# Exploring a minibinder against antitoxin HicB

The target is antitoxin HicB from Methyloligella halotolerans.

Target sequence: MHCMYPAEIEGSEGDYVATFRDLPEAKGCGPTREKAIKKARKALDAALRHRMKEGEPLPPPSKAQIREILVTPFAEMAAKSLIVRTCQASGLKRADLARHLGLKKKALKKLLDPNHESSIAEIETALRGFGYELAVGCFSQRELQP

Starting binder sequence: SVEDLTDQEIVDRLTALTKRRVHEALGIPEENVEVQIFDYDLEKGYFIAAYEDKIEAEALLNN

Structure prediction before any mutation:
Amino acid sequence: MHCMYPAEIEGSEGDYVATFRDLPEAKGCGPTREKAIKKARKALDAALRHRMKEGEPLPPPSKAQIREILVTPFAEMAAKSLIVRTCQASGLKRADLARHLGLKKKALKKLLDPNHESSIAEIETALRGFGYELAVGCFSQRELQP
Amino acid sequence: SVEDLTDQEIVDRLTALTKRRVHEALGIPEENVEVQIFDYDLEKGYFIAAYEDKIEAEALLNN
Repeated sequence: MHCMYPAEIEGSEGDYVATFRDLPEAKGCGPTREKAIKKARKALDAALRHRMKEGEPLPPPSKAQIREILVTPFAEMAAKSLIVRTCQASGLKRADLARHLGLKKKALKKLLDPNHESSIAEIETALRGFGYELAVGCFSQRELQP
Repeated sequence: SVEDLTDQEIVDRLTALTKRRVHEALGIPEENVEVQIFDYDLEKGYFIAAYEDKIEAEALLNN
């Protein structure tokens, strides 16, 4: 669960609020649970992007408690979060990292910029440099049954 | 049924599905496949993930 954060949803019909223990600034409100969760996902994505832009640490996700659900940022930010954490864990300086990934320094800077819209090709290149392959898949609900 | 599953149970099943599919396509033993689920949608039936072969990933670090 590298990019899934536990959220607590409180309230009742017409007034639901979803909050994140790991990111107190992220909050989603709505008249239904589903709408509050949708807003919370947007808020989570924005909070992670803001921390990344300001150089603040991205908190590791806590384990979900029994009443909590898991919420992810949007897929681009989820992938960028994995890239950022892997870069930090590598211990490589920006110049060495750019060389390892086969990127110019400016391209690496844009990849790590949360406000730069990265292409699928850019994300795949970075992930492959760390041994990851990007997968997009379909499934039926039948395939998830035991 | 699927609607009775927690989000963590759904993630675990999608992880297992991905490991099985990677094994079937590439021959990598399932225990060597690490999976990160980025997103999924139960109603639309899609997911986005990253996977790695632990053995090959270690080799990349030594290159």

All structures and binding outcomes here are computed rather than measured.

## 1. Does E52V compromise predicted binding?

No, it strengthens it, and this mutant becomes the baseline. Glu52, on the binder's second strand, rests against the target's Tyr132, while valine also touches Gly131. A compact, nonpolar side chain may suit this target loop better than an acid.

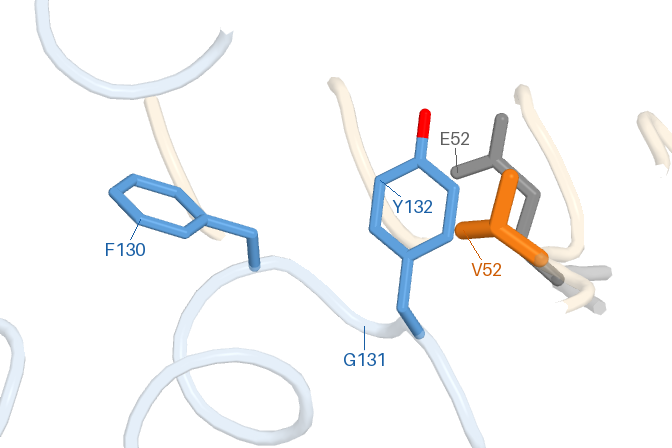
E52V near the target's Phe130, Gly131 and Tyr132, with the old side chain gray, the new one orange and target residues blue. In every panel, a dashed line is a polar contact in that particular model; the description keeps to bonds found in a majority of the models.

## 2. Does V52Y make the binder stickier to the target?

No, it is predicted to be less sticky, so Val52 stays. Tyrosine still meets the target's Tyr132 but loses Gly131, and binder contacts with the target's Ile69 and Leu70 also lapse. The rigid ring probably fits the loop less well.

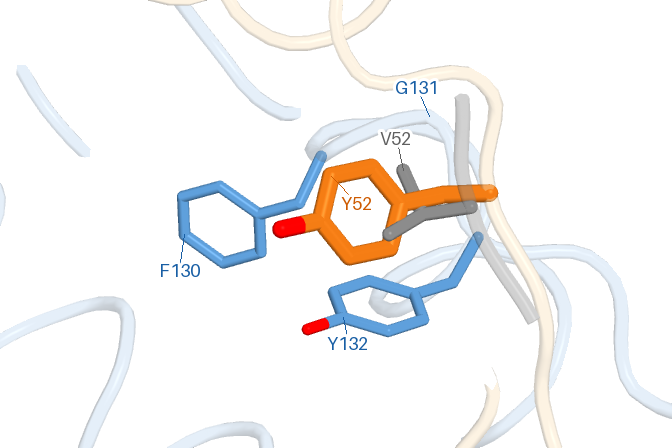
V52Y near the target's Phe130, Gly131 and Tyr132.

## 3. Does E3Y make the association less stable?

No, predicted stability is about the same, and the baseline stands. Glu3, in the binder's opening loop, has no lasting target contact. Tyrosine lies against the target's Gln141 and hydrogen-bonds to it, but the binder's Asp7 loses the target's Ile69, perhaps offsetting the gain.

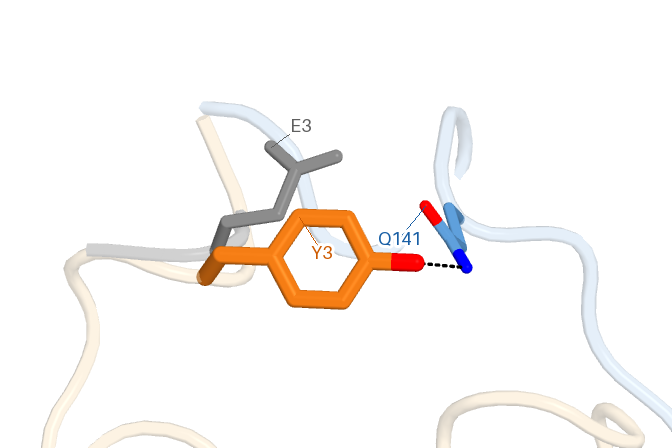
E3Y near the target's Gln141.

## 4. With F47I+V52R, would the binder hold on more firmly?

Yes, more firmly by prediction, and both substitutions enter the baseline. On the second strand, Ile47 keeps phenylalanine's backbone hydrogen bond to the target's Gly137 and its packing against Gly137 and Phe139. Arg52 preserves valine's contacts and adds a hydrogen bond to the backbone of the target's Phe130, as its long, flexible donor side chain is suited to do. The binder's Glu34 and Gln36 also engage the target's Tyr132. Neither substitution can be credited alone.

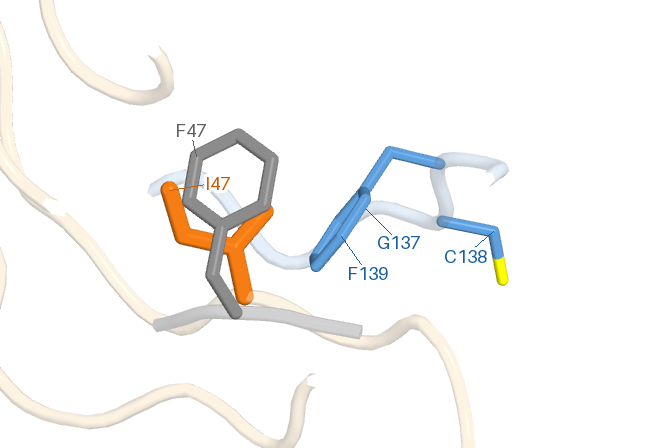
F47I near the target's Gly137, Cys138 and Phe139.

## 5. Is Y46V enhancing, neutral or detrimental for affinity?

Neutral, in the prediction, so Tyr46 remains. This second-strand tyrosine only grazes the target's Gly137, Cys138 and Phe139, and valine makes similarly faint contact. The ring apparently contributes little to the interface.

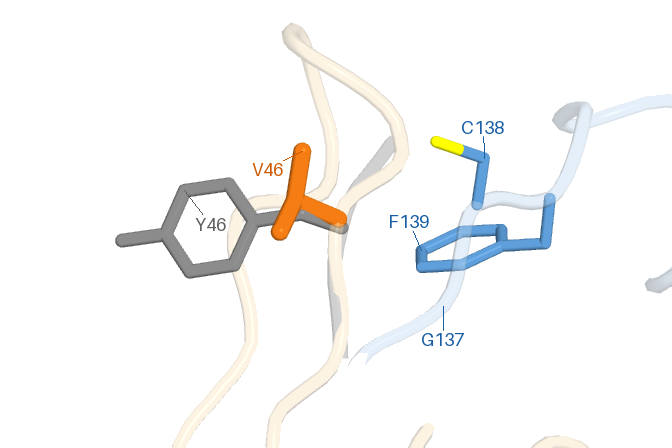
Y46V near the target's Gly137, Cys138 and Phe139.

## 6. Would swapping the baseline for A49Q improve the binder?

No, it is predicted to be a lateral move and is not adopted here. The binder's Ala49 pairs backbone to backbone with the target's Ala135. Glutamine keeps that bond and adds side-chain contact with Ala135, seemingly too little to matter by itself.

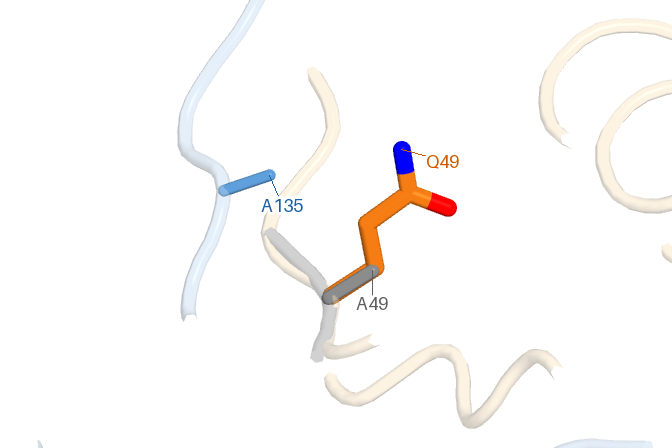
A49Q near the target's Ala135.

## 7. Does D7F+Y40W compromise binding?

No, predicted binding is about unchanged, and the baseline stays. In the binder's first helix, Phe7 touches the target's Ile69 and Leu70 as aspartate does, but cannot make its hydrogen bond to Leu70's backbone. On the first strand, Trp40 only brushes the target's Met4, which tyrosine packs against. New contacts, such as the binder's Leu17 with the target's Phe139, may compensate.

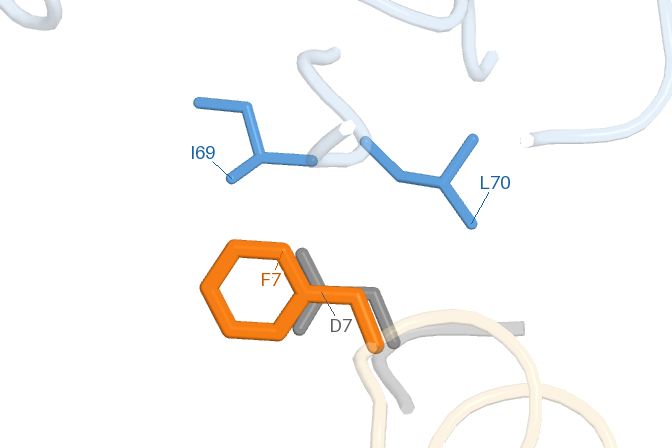
D7F near the target's Ile69 and Leu70.

## 8. Does R13V+F38W make the binder stickier?

No, it is predicted to be far less sticky and is dropped. Arg13, in the first helix, hydrogen-bonds to the backbone of the target's Leu144 and lies against Leu144 and Pro146. The short, nonpolar valine hardly reaches Leu144. On the first strand, Trp38 keeps phenylalanine's contacts in a hydrophobic pocket lined by the target's Ala78, Ala79, Leu82, Leu127 and Leu134. Losing the arginine, crowding the pocket, or both could be responsible.

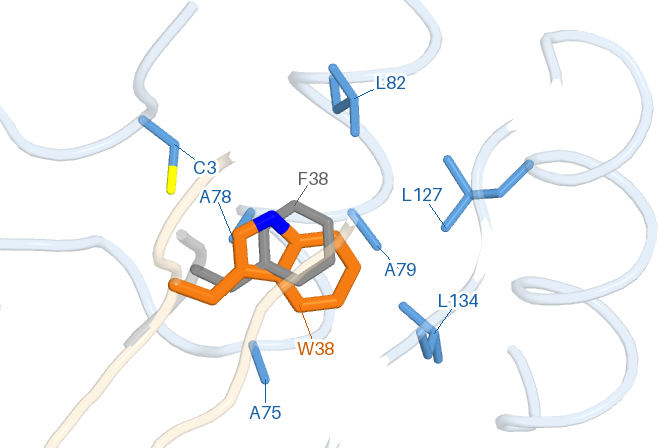
F38W among the target's Ala78, Ala79, Leu82, Leu127 and Leu134.

## 9. Does G45M+A49Y make the association less stable?

No, computed stability is about the same, and neither substitution is kept. Both second-strand positions retain their backbone bonds. Met45 adds packing on the target's Phe139 and Ser140, and Tyr49 on its Ala135, while the binder's Leu42, Tyr51 and Leu60 each give up contact. The extra bulk seems to trade some contacts for others.

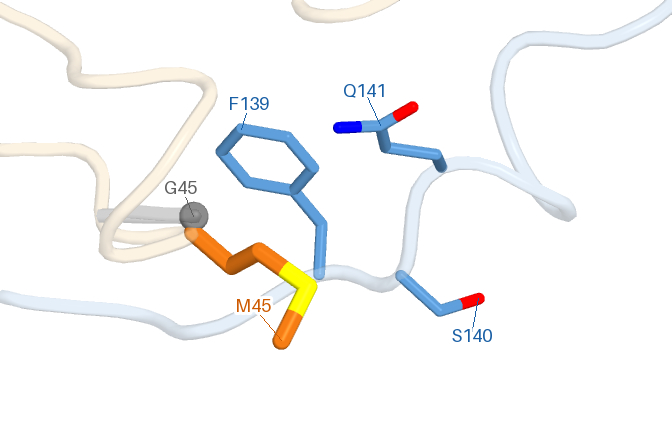
G45M near the target's Phe139, Ser140 and Gln141.

## 10. With D7T+A49Q, would the binder grip more firmly?

Yes, a firmer grip is predicted, and this mutant becomes the baseline. Thr7 keeps aspartate's packing on the target's Ile69 and Leu70 and its hydrogen bond to Leu70's backbone. Gln49 again lies against the target's Ala135, and the binder's Thr15 and Ile37 now reach the target's Met1. Since A49Q alone is neutral, the gain likely comes from Thr7 or the combination. Threonine may suit these hydrophobic neighbors because it hydrogen-bonds without carrying a charge.

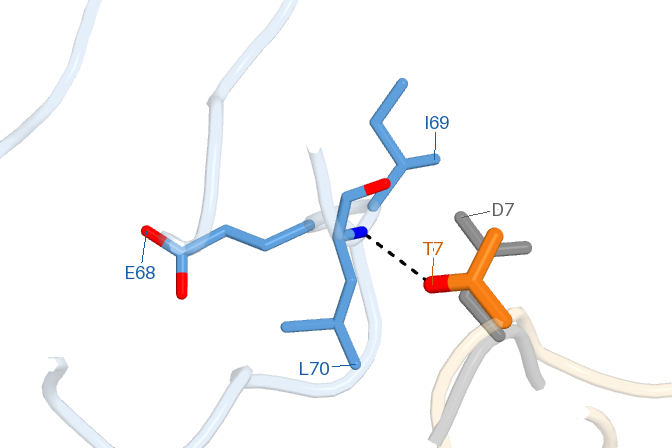
D7T near the target's Glu68, Ile69 and Leu70.

## 11. Is A50P+L60W enhancing, neutral or detrimental?

Strongly detrimental, by prediction, and it is discarded. In the baseline, the binder's Ala50 touches the target's Tyr132, and Leu60, in the second helix, touches its Phe130. The mutant cannot be placed reliably on the target, so its contacts are unknown. Proline lacks a backbone NH and could distort the pairing strand, though the bulky tryptophan may also interfere.

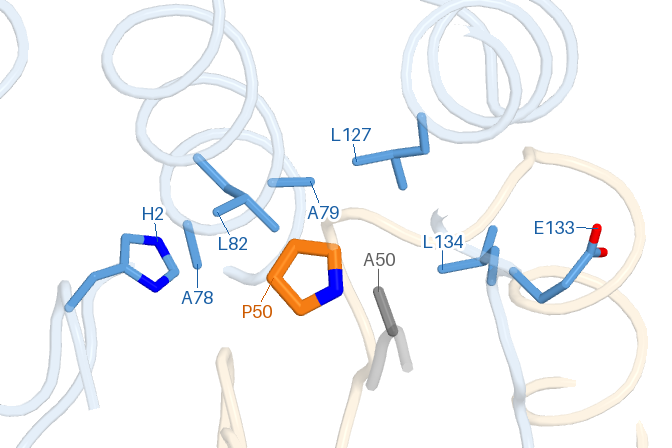
A50P, overlaid on the earlier design's pose, near the target's Leu82, Leu127, Glu133 and Leu134.

## 12. Would swapping the baseline for F38I+I47G be an improvement?

No, it is a large predicted setback, and the baseline stays. The binder's Phe38 fills the target's hydrophobic pocket, and Ile47 covers its Gly137 and Phe139. No dependable binding arrangement emerges for the mutant. Isoleucine may underfill the pocket, while glycine removes a side chain and could loosen the strand, but their effects cannot be separated.

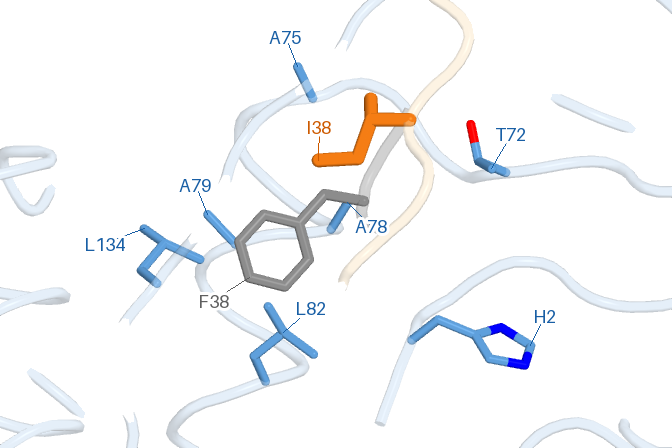
F38I among the target's Ala75, Ala78, Ala79, Leu82 and Leu134.

## 13. Does Y46L+A50I compromise binding?

Yes, predicted binding is weaker, so neither substitution is kept. The binder's Leu46 stays as peripheral as tyrosine. Ile50 extends beyond alanine's contact with the target's Tyr132 to reach Leu82, Leu127, Glu133 and Leu134, but the binder's first helix loses the target's Met1. Because position 46 tolerates valine, crowding by Ile50 is a plausible, unproven cause.

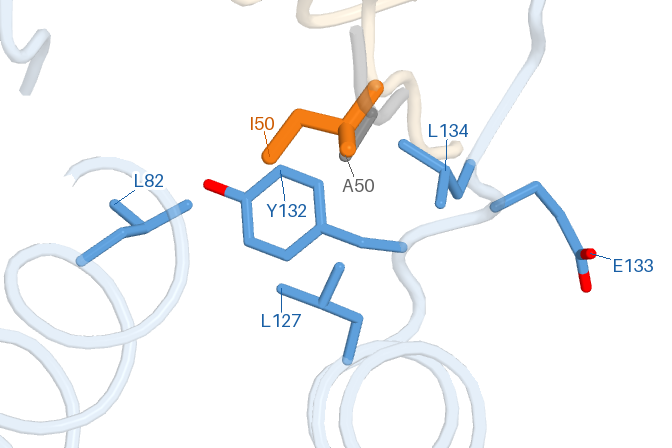
A50I near the target's Leu82, Leu127, Tyr132, Glu133 and Leu134.

## 14. Does Y46F+I48F make the binder stickier?

No, it is computed to be much less sticky, and the baseline holds. The binder's Phe46, like tyrosine, scarcely meets the target. Ile48 sits against the target's Ala75 and Val136, whereas Phe48 exchanges Ala75 for Leu134. The first helix also loses the target's Met1 and Glu143. The larger ring at 48 may shift the binder, although that substitution is not tested alone.

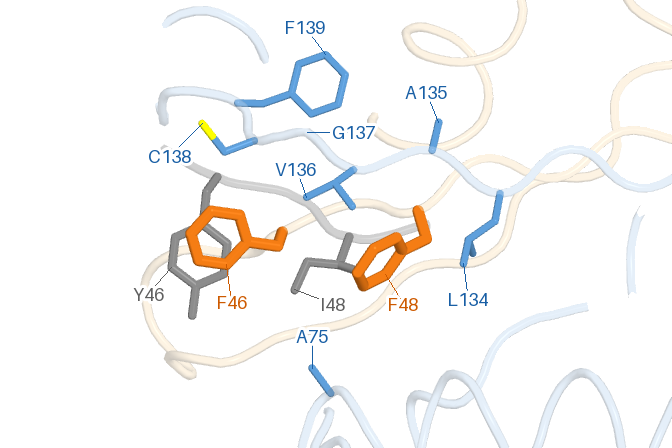
I48F+Y46F near the target's Ala75 and its stretch from Leu134 to Phe139.

## 15. Does R21K+Y51F make the association less stable?

No, predicted stability is about level, and the baseline is retained. In the first helix, Lys21 keeps arginine's salt bridge to the target's Glu143 but loses its hydrogen bond to Cys138's backbone. On the second strand, Phe51 reproduces tyrosine's backbone bond to the target's Glu133 and its packing on Glu133 and Ala135. Keeping the charge and the ring appears sufficient.

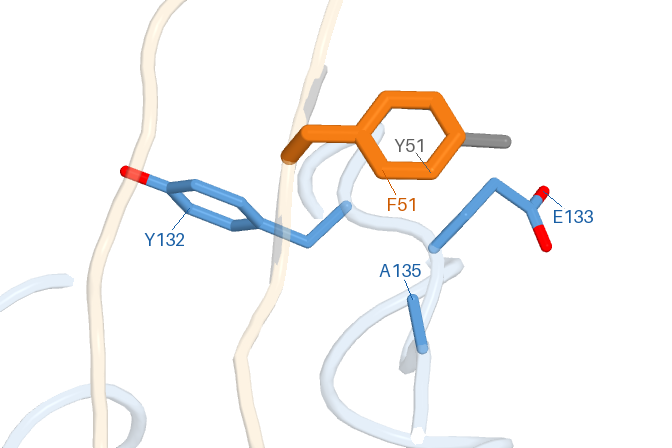
Y51F near the target's Tyr132, Glu133 and Ala135.

## 16. With D39L+Y46S, would the binder hold on more firmly?

No, far less firmly by prediction, and the mutant is set aside. Asp39, on the first strand, forms a salt bridge with the target's Arg41 that leucine cannot make, while Tyr46 has only marginal target contact. The mutant's position on the target is too uncertain to read contacts from. The missing charge is a likely cause, though serine could also weaken the binder's strand.

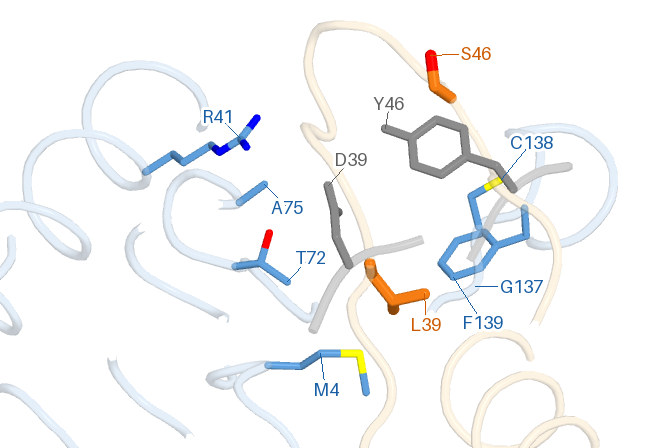
D39L+Y46S near the target's Met4, Arg41, Gly137, Cys138 and Phe139.

## 17. Is F38A+Q49S enhancing, neutral or detrimental?

Strongly detrimental, in the prediction, so the baseline stays. The binder's Ala38 keeps the backbone hydrogen bond to the target's Thr72 but loses all of phenylalanine's pocket packing. Ser49 keeps its backbone pairing with the target's Ala135 but loses glutamine's side-chain contact. Since alanine and glutamine perform alike at 49 in mutant 6, the emptied pocket is the likelier explanation.

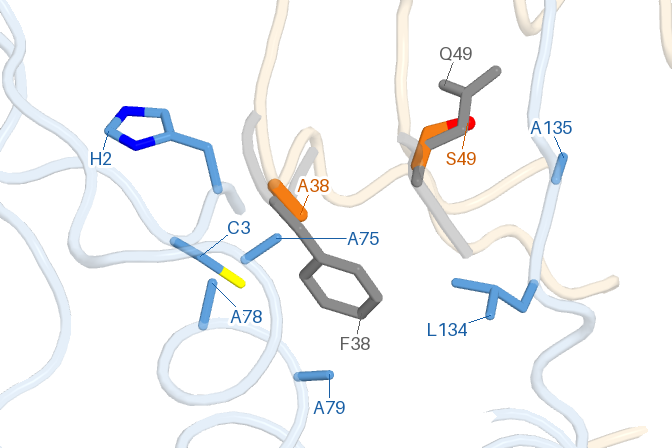
F38A+Q49S near the target's Ala75, Ala78, Ala79, Leu134 and Ala135.

## Which design comes out best?

Mutant 10 does, and it is predicted to bind far better than the start, with a confidently modelled interface. It carries D7T+F47I+A49Q+E52R.

Final binder sequence: SVEDLTTQEIVDRLTALTKRRVHEALGIPEENVEVQIFDYDLEKGYIIQAYRDKIEAEALLNN

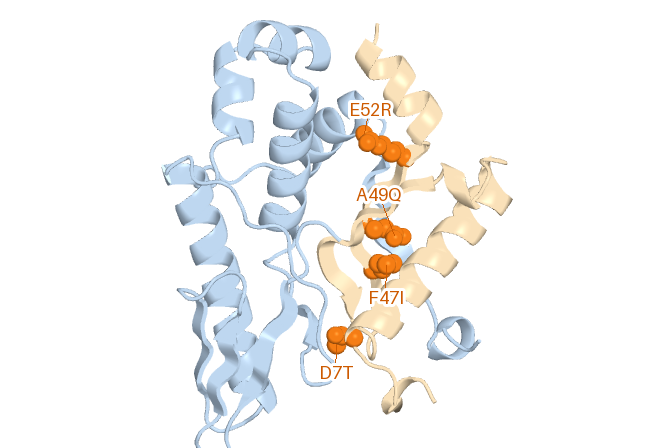
The final complex, with the target pale blue, the binder pale orange and side chains that differ from the start as orange spheres.

## What does this target want from a binder?

The predictions favor a strand whose positions 45, 47, 49 and 51 pair through the backbone with the target's Phe139, Gly137, Ala135 and Glu133. Beside it, they favor phenylalanine at binder position 38 in the hydrophobic pocket, isoleucine at 47 and 48, and a small residue at 50.

Around that core, the favored binder residues are an acid at 39 for the target's Arg41, a positive charge at 21 for its Glu143, and arginine at 13 for its Leu144. Threonine suits position 7, and arginine or valine at 52 reaches the target's Gly131 and Tyr132. Binder positions 3, 46 and 49 tolerate some variation.

The predictions disfavor tyrosine at 52 and mutants that resize Phe38, enlarge 48 or 50, put proline or glycine in the middle of the pairing strand, or remove Asp39 or Arg13. Apart from tyrosine at 52, these warnings come from paired substitutions, so individual blame remains uncertain.